# Recognition of the toxin HigB-1 by a nanobody

A glutamate on a strand of the Bacteroidota toxin HigB-1 holds its negative charge right beside a patch of nonpolar side chains. A second glutamate and several lysines lie nearby, on a surface that the nanobody approaches with its three binding loops, CDR1, CDR2 and CDR3.

Target sequence: MTLVTRKDMISSFGSKATEQIWNGIRVKKIPIEVQNVGRRKLRMLNNSQDISDLRIPPSNRLEKLSGKLSDYYSIRINKQWRIMFLWDKGNASEVEIIDYH

Starting nanobody: EVQLVESGGGLVQPGGSLRLSCAASGRTTRFISMAWYRQAPGKGRELVAGIHYGVFTNYADSVKGRFTISRDNAKNTLYLQMNSLRPEDTAVYYCAASPWGPATTDFEDLEDFDYWGQGTLVTVSS

Backbone model:
């Protein structure tokens, strides 16, 4: 029986590849640089209590998406890759490292 | 149990148009990625077009500008609008879907898809 509430803000992943990266498992199709930076930013996301926490560092380029993706936010890994996620009341879900170019 | 059922195939003249549909039946499953593949006689199954989150699309070079993939998220229904059809478009067209995003958005890995339809035949001939 746990006396401490888990502070994991990530509740679900949008792809099997992203979950593997989160767990430290190498994904062959994705450049290793993207996986390493992505994992660090996933940890950052998991430790965030408010969406505005993700504005730091500025290189995250935190963005609320528009159109059909208007419920989603993204932060950048690099010029080509992003982490997309839903954010609701301090909870990130459908978290996905995605080739967004 | 989820079943994908394609419809809209048929015989059409070169230059004509068809619209394919793919409907999910059975238990409600939220699909994040869906795609159309085709298989011509004596050939392997090849990508036609894929769509991820209803917005990120990729098309085979042979169909760019002529085909449009789209999706009705409310019904888990996938569409393929095929214009300016050519004899080389003759094939069985298959719908594919997954509750997961693919590792990359090129849609080249058939193993990314958990569900497949039985196919609908499109014949383009004079």
């Amino acid at each position: 029986m746990t006396l401490v509430t888990r502070k994991d803000m990530i509740s679900s992943f949008g792809s099997k590849a992203t979950e593997q990266i989160w767990n430290g498992i190498r994904v062959k199709k994705i450049p290793i640089e993207v996986q390493n930076v992505g994992r660090r930013k996933l940890r950052m996301l998991n430790n965030s209590q408010d969406i505005s926490d993700l504005r730091i560092p500025p290189s995250n380029r935190l963005e609320k998406l528009s159109g059909k993706l208007s419920d989603y936010y993204s932060i950048r890994i690099n010029k080509q890759w992003r982490i997309m996620f839903l954010w609701d009341k301090g909870n990130a879900s459908e978290v996905e490292i995605i080739d967004y170019h | 149990e989820v079943q994908l059922v394609e419809s809209g195939g048929g015989l059409v003249q070169p230059g004509g148009s068809l619209r394919l549909s793919c409907a999910a039946s059975g238990r409600t499953t939220r699909f994040i990625s869906m795609a159309w593949y085709r298989q011509a006689p004596g050939k392997g199954r090849e990508l036609v077009a894929g769509i991820h989150y209803g917005v990120f699309t990729n098309y085979a070079d042979s169909v760019k500008g002529r085909f449009t993939i789209s999706r009705d998220n409310a019904k888990n229904t996938l569409y393929l609008q095929m214009n300016s059809l050519r004899p080389e478009d003759t094939a069985v067209y298959y719908c594919a879907a997954s509750p997961w995003g693919p590792a990359t958005t090129d849609f080249e890995d058939l193993e990314d898809f958990d569900y497949w339809g039985q196919g609908t035949l499109v014949t383009v001939s004079s």

All structures and binding effects described here are computed predictions, and none has been measured. Residues are numbered sequentially along each chain, not by an antibody scheme. Each step mutates the nanobody and is compared with the parent sequence, the best design up to that point.

## The acidic strand and its surroundings

Step 1 puts leucine in place of Phe31 in CDR1, arginine in place of Tyr53 in CDR2 and arginine in place of Trp100 in CDR3, for a predicted gain. Tyr53 lies on the target's nonpolar patch and hydrogen-bonds to its Glu96. Arginine still rests against target Tyr72 and Met84, but forms salt bridges with both Glu94 and Glu96 and hydrogen bonds to Tyr72 and the Glu94 backbone. Arg100 adds a salt bridge to target Glu19, while position 31 makes no lasting contact before or after. Charge pairing is a likely cause, though no single mutation can be credited. All three enter the parent sequence.

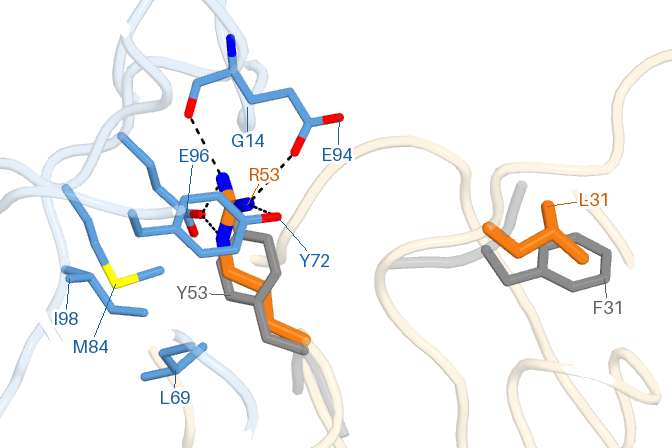
Arginine in place of Tyr53 and leucine in place of Phe31, old side chains gray and new ones orange, with target residues including Tyr72, Glu94 and Glu96 in blue. Throughout, dashed lines are the polar contacts of just the one model drawn; only those that persist from model to model count as bonds in the text.

In step 2, leucine in place of Arg30 in CDR1 leaves computed binding about level. Leucine gives up a hydrogen bond to target Tyr72 and a salt bridge to Glu94, perhaps cheaply because binder Arg53 engages both residues already. The parent keeps Arg30.

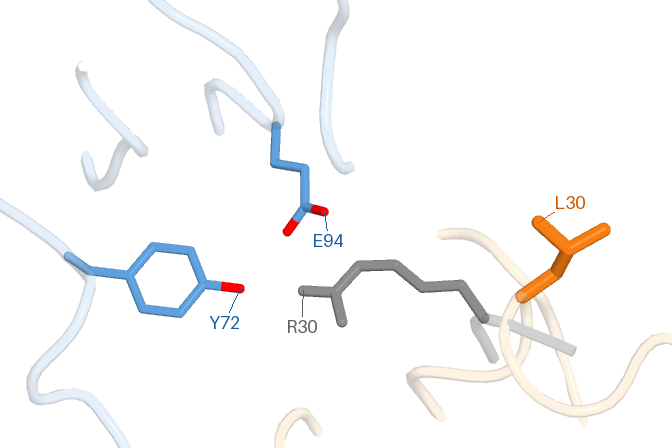
Leucine in place of Arg30, with target Tyr72 and Glu94.

Isoleucine in place of Arg53, step 3, brings a large predicted loss. The short, branched side chain reaches only target Leu69 and can replace neither the salt bridges nor the hydrogen bonds of arginine. Two CDR3 salt bridges also disappear.

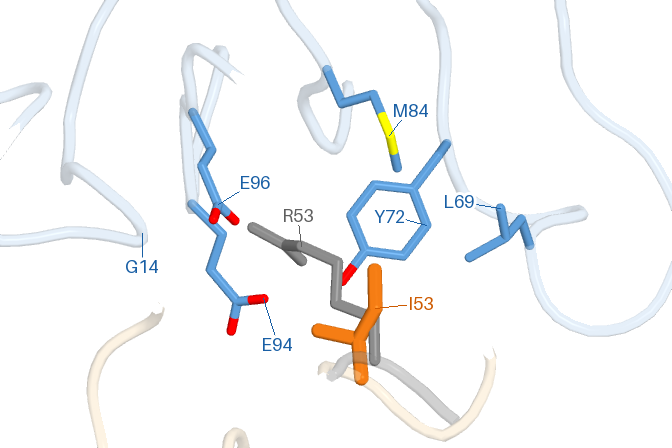
Isoleucine in place of Arg53, with target Leu69, Glu94 and Glu96.

Step 4 combines proline in place of Gly54 and isoleucine in place of Val55 in CDR2 with serine in place of Thr104 in CDR3, and computed binding goes down sharply. Both new CDR2 residues touch target Lys68 and Leu69, but serine only grazes target Lys29, where threonine sits closely. Binder Phe56 also leaves target Leu69, and binder Thr105 leaves target Ile98. Rigid proline may distort the loop, although its effect is not isolated.

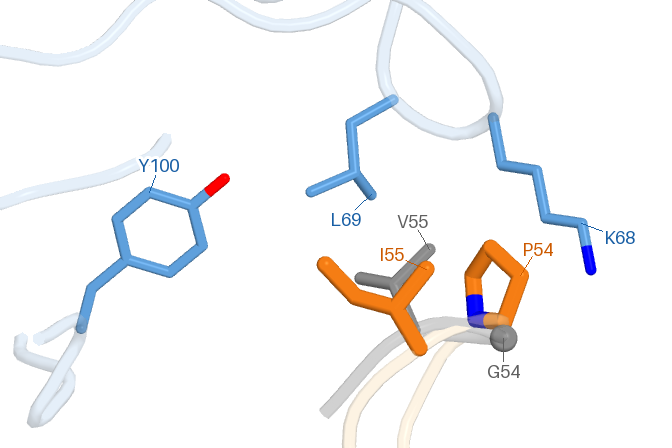
Isoleucine in place of Val55 and proline in place of Gly54, with target Lys68, Leu69 and Tyr100.

With lysine in place of Arg100 in step 5, the predicted effect is neutral. Lysine preserves the salt bridge to target Glu19 and the contacts with Ser15 and Lys16, so either positive side chain seems to serve. Arginine stays.

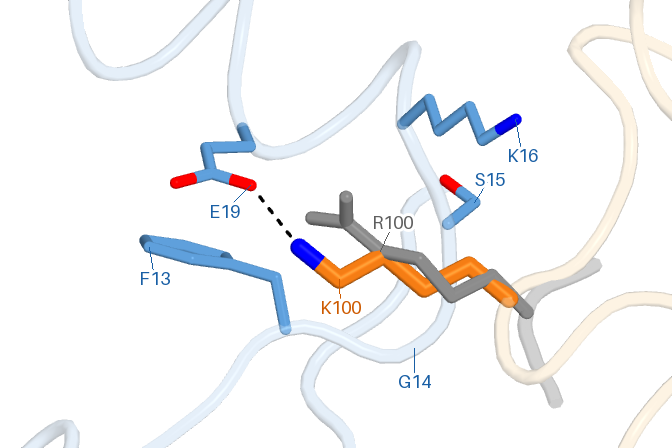
Lysine in place of Arg100, with target Ser15, Lys16 and Glu19.

Step 6 introduces methionine in place of Arg53, tyrosine in place of Val55 and, in CDR3, leucine in place of Ala103, with no clear predicted change. Methionine trades arginine's polar bonds for broad contact with target Leu69, Tyr72, Met84 and Ile98. Tyr55 keeps target Leu69 but loses Lys68, and Leu103 reaches target Ala17 and Val27. The added nonpolar contact may offset the lost charge pairs. The parent sequence stands.

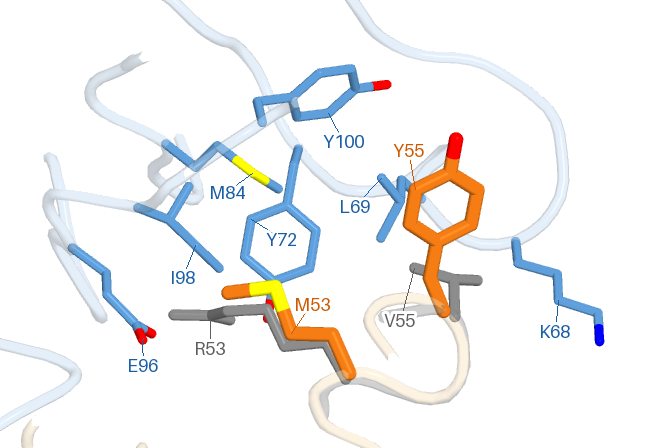
Methionine in place of Arg53 and tyrosine in place of Val55, with target Leu69, Tyr72, Met84 and Ile98.

The step 7 variant, with glycine in place of Arg53, is expected to be a much weaker binder. It has no reliably modelled position on the target, but glycine plainly lacks a side chain to reach the glutamates or cover the patch.

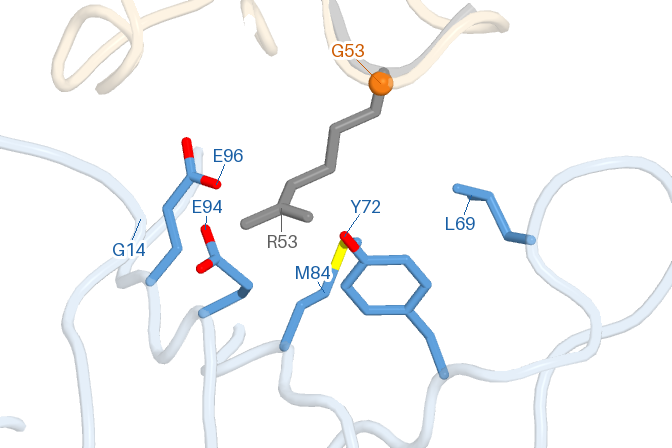
Glycine in place of Arg53, with target Tyr72, Met84, Glu94 and Glu96.

## CDR1 at the edge of the site

In step 8, lysine takes the place of Ile32, and computed binding goes up. Isoleucine only brushes target Gly14 and Glu94, whereas the longer, positive lysine forms a salt bridge with Glu94. Binder Arg30 meanwhile releases target Glu94 and Tyr72, which suggests that position 32 is the better place from which to pair with this glutamate. Lys32 joins the parent sequence.

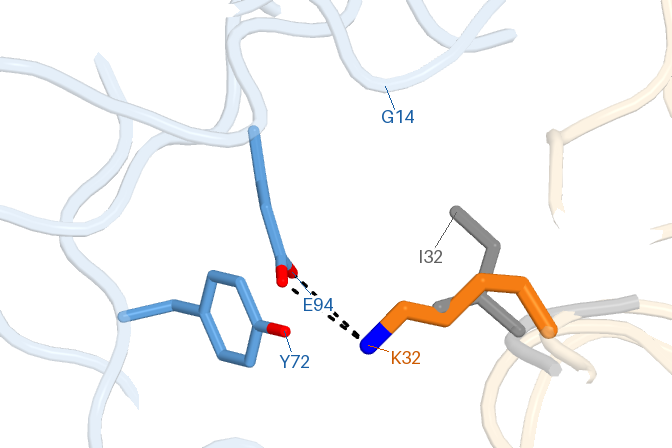
Lysine in place of Ile32, with target Gly14, Tyr72 and Glu94.

Threonine in place of Ser33, step 9, makes little predicted difference and is not kept. Neither small hydroxyl side chain has a persistent contact with the target.

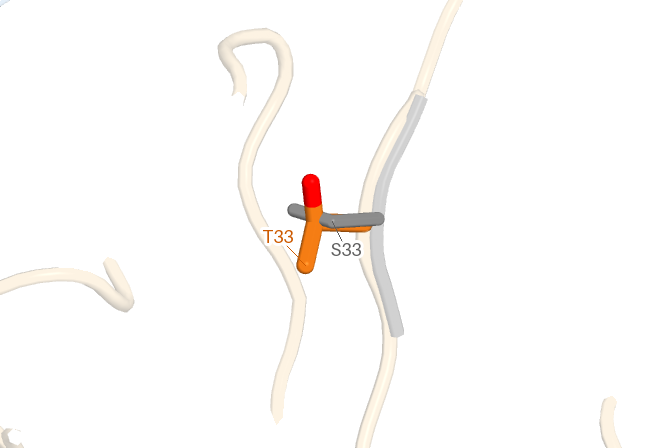
Threonine in place of Ser33, with no target residue near enough to draw.

Step 10 tries phenylalanine in place of Thr29, and computed binding holds steady. The ring, like the threonine, finds no regular partner on the target, so Thr29 remains.

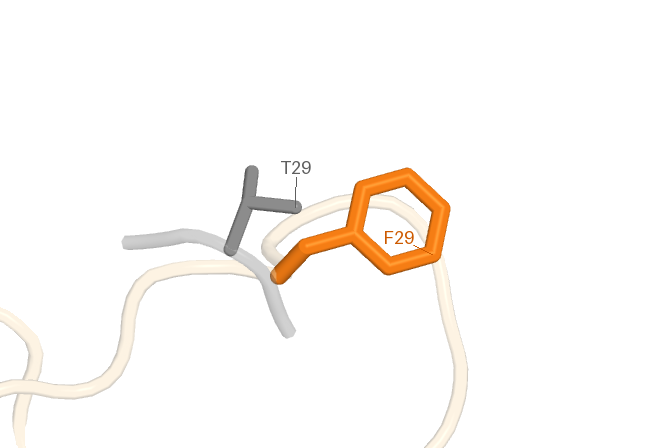
Phenylalanine in place of Thr29, with no target residue within drawing range.

## CDR3 and the nonpolar patch

Step 11 puts alanine in place of Gly101 in CDR3, and the predicted effect is strongly negative. The glycine backbone hydrogen-bonds to the backbone of target Gly14. Alanine loses that bond and touches target Ser15 instead, while binder Arg53 loses its packing against target Leu69 and Tyr72. Even a methyl group seems to disturb the close approach of the two backbones, and a new hydrogen bond from binder Lys32 to target Gly14 does not compensate.

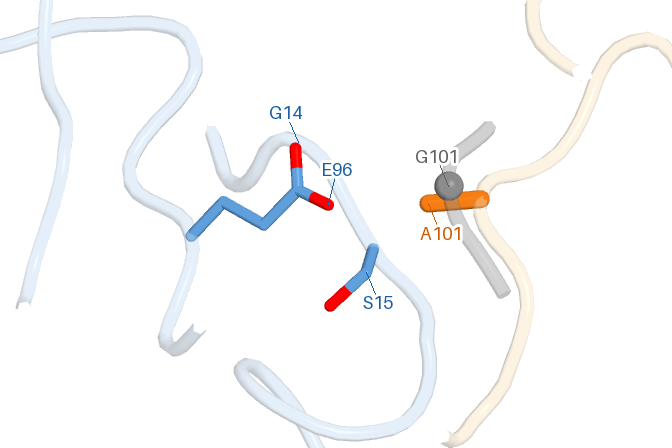
Alanine in place of Gly101, with target Gly14, Ser15 and Glu96.

Tyrosine in place of Arg53, isoleucine in place of Phe56 in CDR2 and tryptophan in place of Thr104 make up step 12, a large predicted loss. The modelled complex is too uncertain to show new contacts. Removing both the Arg53 charge and the Phe56 ring, which covers target Leu69, Met84, Ile98 and Tyr100, is a plausible cause.

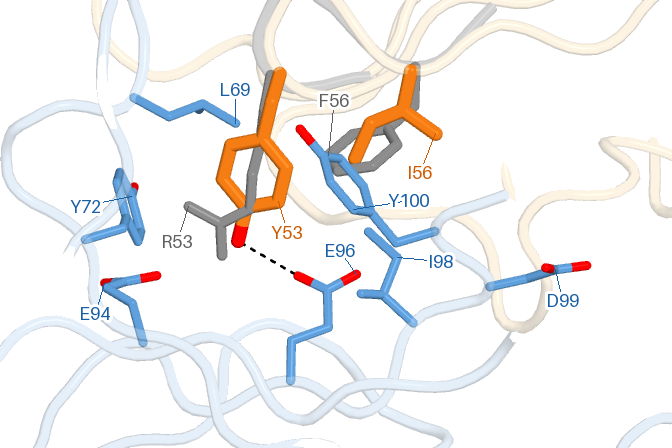
Tyrosine in place of Arg53 and isoleucine in place of Phe56, with target Leu69, Glu94, Glu96 and Ile98.

Step 13 gives CDR3 lysine in place of Arg100, glycine in place of Ala103 and tyrosine in place of Asp109. Computed binding goes far down. Tyr109 still touches target Lys29 but loses the salt bridge, and Gly103, which makes only glancing contacts, may loosen the loop. Yet Lys100 hydrogen-bonds to the backbone of target Phe13 and new salt bridges appear elsewhere, so the contacts do not readily explain the size of the loss.

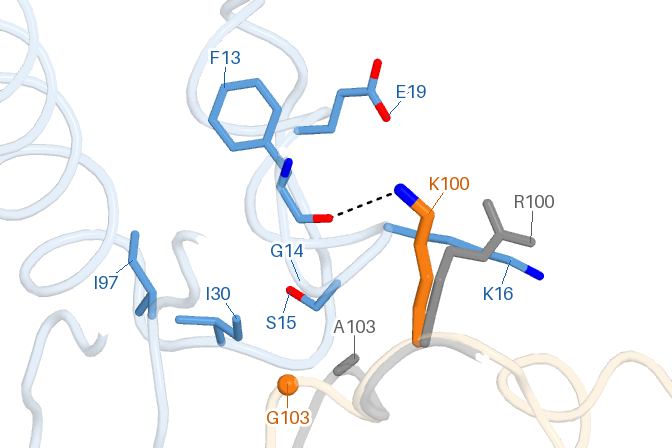
Lysine in place of Arg100 and glycine in place of Ala103, with target Phe13, Ser15 and Ile30.

Aspartate in place of Phe107 in CDR3, step 14, is expected to give a far weaker binder. Contacts offer no explanation, since Phe107 has no steady partner on the target and the variant cannot be placed with confidence. The ring may support the loop's own fold, a role a small charged group would fill poorly.

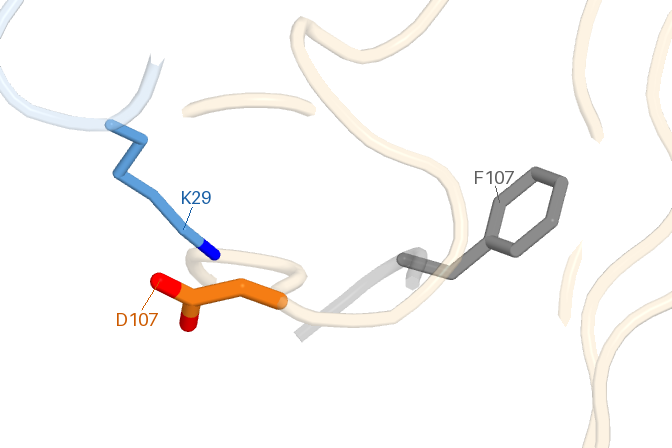
Aspartate in place of Phe107, laid onto the parent's pose, with target Lys29.

In step 15, tyrosine in place of Phe56 produces a predicted loss. The ring keeps target Leu69 and Ile98 but parts from Met84 and Tyr100, probably because its hydroxyl suits this nonpolar surface poorly. New hydrogen bonds from binder Thr105 to target Asp99 do not make up the difference.

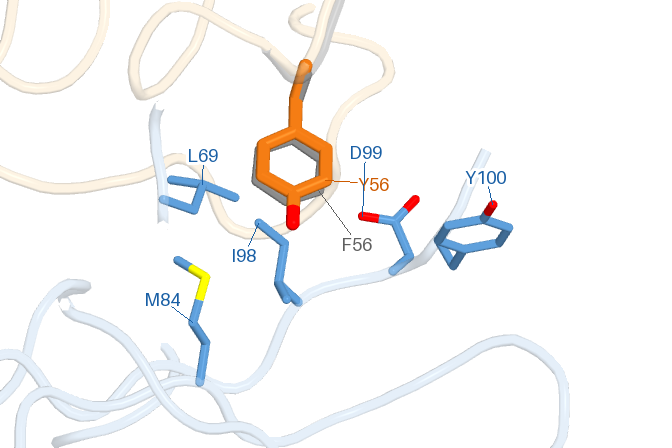
Tyrosine in place of Phe56, with target Leu69, Met84, Ile98 and Tyr100.

Step 16 sets lysine in place of Arg100, threonine in place of Gly101 and serine in place of Ala103, with a strongly negative predicted effect. No dependable arrangement of the complex emerges. Lys100 alone is tolerated in step 5 and Ala101 alone is costly in step 11, so suspicion falls on the loss of glycine.

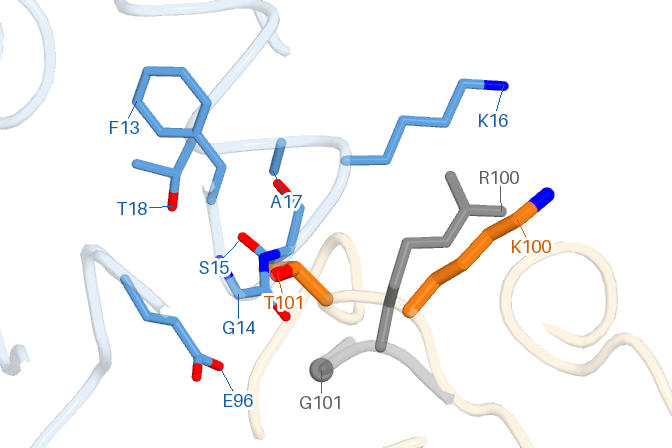
Threonine in place of Gly101 and lysine in place of Arg100, laid onto the parent's pose, with target Gly14, Ser15 and Lys16.

With threonine in place of Gly101, leucine in place of Ala103 and tyrosine in place of Thr104 in step 17, computed binding goes down steeply. Each finds a target partner: Thr101 hydrogen-bonds to Glu96, Leu103 meets Ala17 and Tyr104 lies against Lys29. However, the backbone bond to target Gly14 is gone, along with some packing on Leu69 and Ile98, and these losses may outweigh the additions.

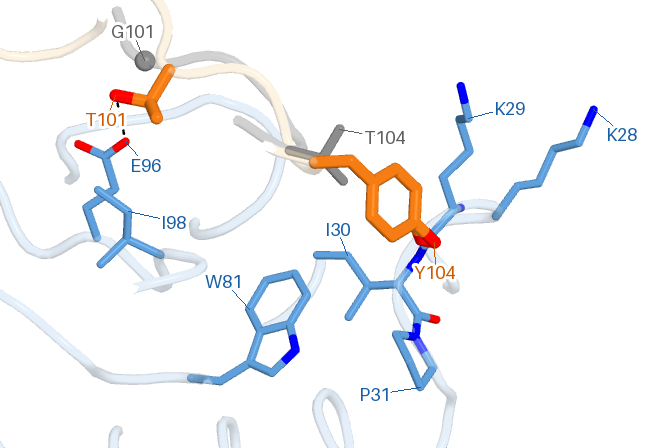
Threonine in place of Gly101 and tyrosine in place of Thr104, with target Lys29, Trp81 and Glu96.

Step 18 has isoleucine in place of Phe56, glutamine in place of Gly101 and arginine in place of Thr105, and the predicted loss is large. The variant's contacts are uncertain. In the parent, Phe56 and Thr105 both cover target Ile98 and Gly101 supplies the backbone bond, so two parts of the interface may be disturbed together.

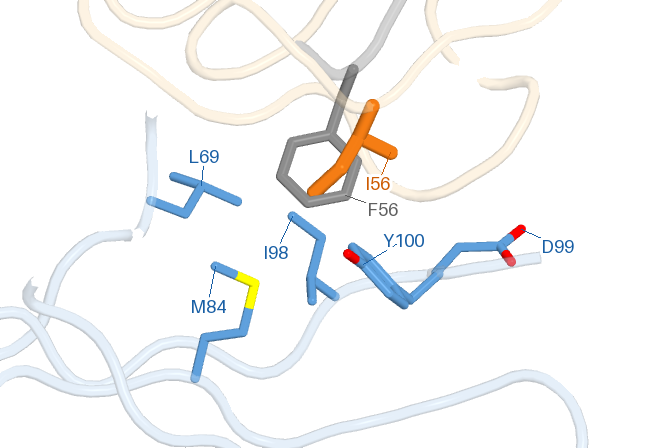
Isoleucine in place of Phe56, with target Leu69, Met84, Ile98 and Tyr100.

In step 19, isoleucine in place of His52 in CDR2, glutamine in place of Thr104 and tyrosine in place of Asp106 are expected to make a much weaker binder. No trustworthy binding geometry is found. The parent's His52 hydrogen-bonds to target Glu96, while its Thr104 touches target Lys29 and its Asp106 pairs with that lysine's charge. Isoleucine and tyrosine cannot reproduce the hydrogen bond and salt bridge, respectively, which may account for the result.

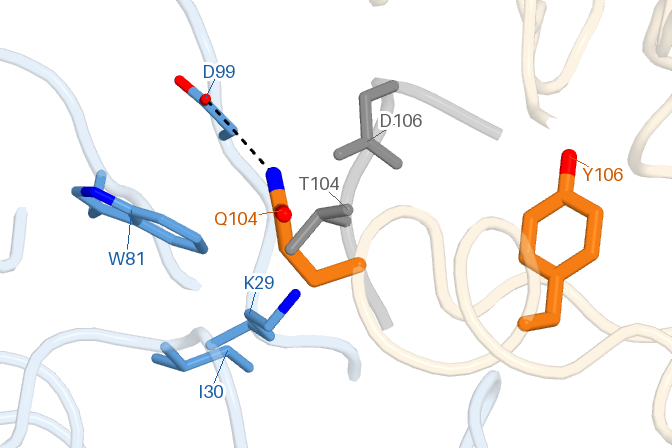
Glutamine in place of Thr104 and tyrosine in place of Asp106, with target Lys29, Ile30, Trp81 and Asp99.

## The interface as a whole

The best design is the parent sequence from step 8, carrying Leu31, Lys32, Arg53 and Arg100. It shows a large predicted gain over the start, and its interface is modelled with moderate confidence.

Final nanobody: EVQLVESGGGLVQPGGSLRLSCAASGRTTRLKSMAWYRQAPGKGRELVAGIHRGVFTNYADSVKGRFTISRDNAKNTLYLQMNSLRPEDTAVYYCAASPRGPATTDFEDLEDFDYWGQGTLVTVSS

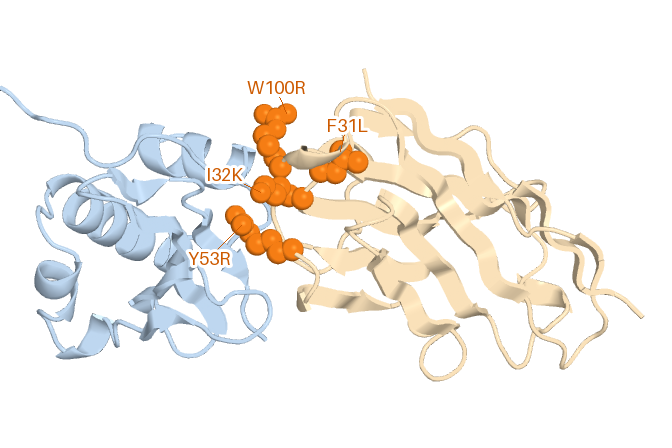
The final complex, with the target pale blue, the nanobody pale orange and the side chains that differ from the start as orange spheres.

The predictions favor positive charge facing target Glu94 and Glu96, supplied by binder Lys32 and Arg53 and accompanied by a hydrogen bond from His52. Position 53 appears to need length: arginine both pairs and packs, and methionine is tolerated in one combination. The target's nonpolar patch prefers phenylalanine at binder position 56, with Val55 alongside. In CDR3, the predictions favor glycine at 101 for the backbone bond and accept arginine or lysine at 100. They also support keeping binder Thr104, Asp106 and Asp109 around target Lys29, and Thr105 on target Ile98, although that evidence comes from combined mutations.

The changes to avoid, by the same predictions, are isoleucine or glycine at binder position 53, a ring hydroxyl at 56, a side chain at 101 and aspartate in place of Phe107, a residue that seems to matter even without a steady hold on the target.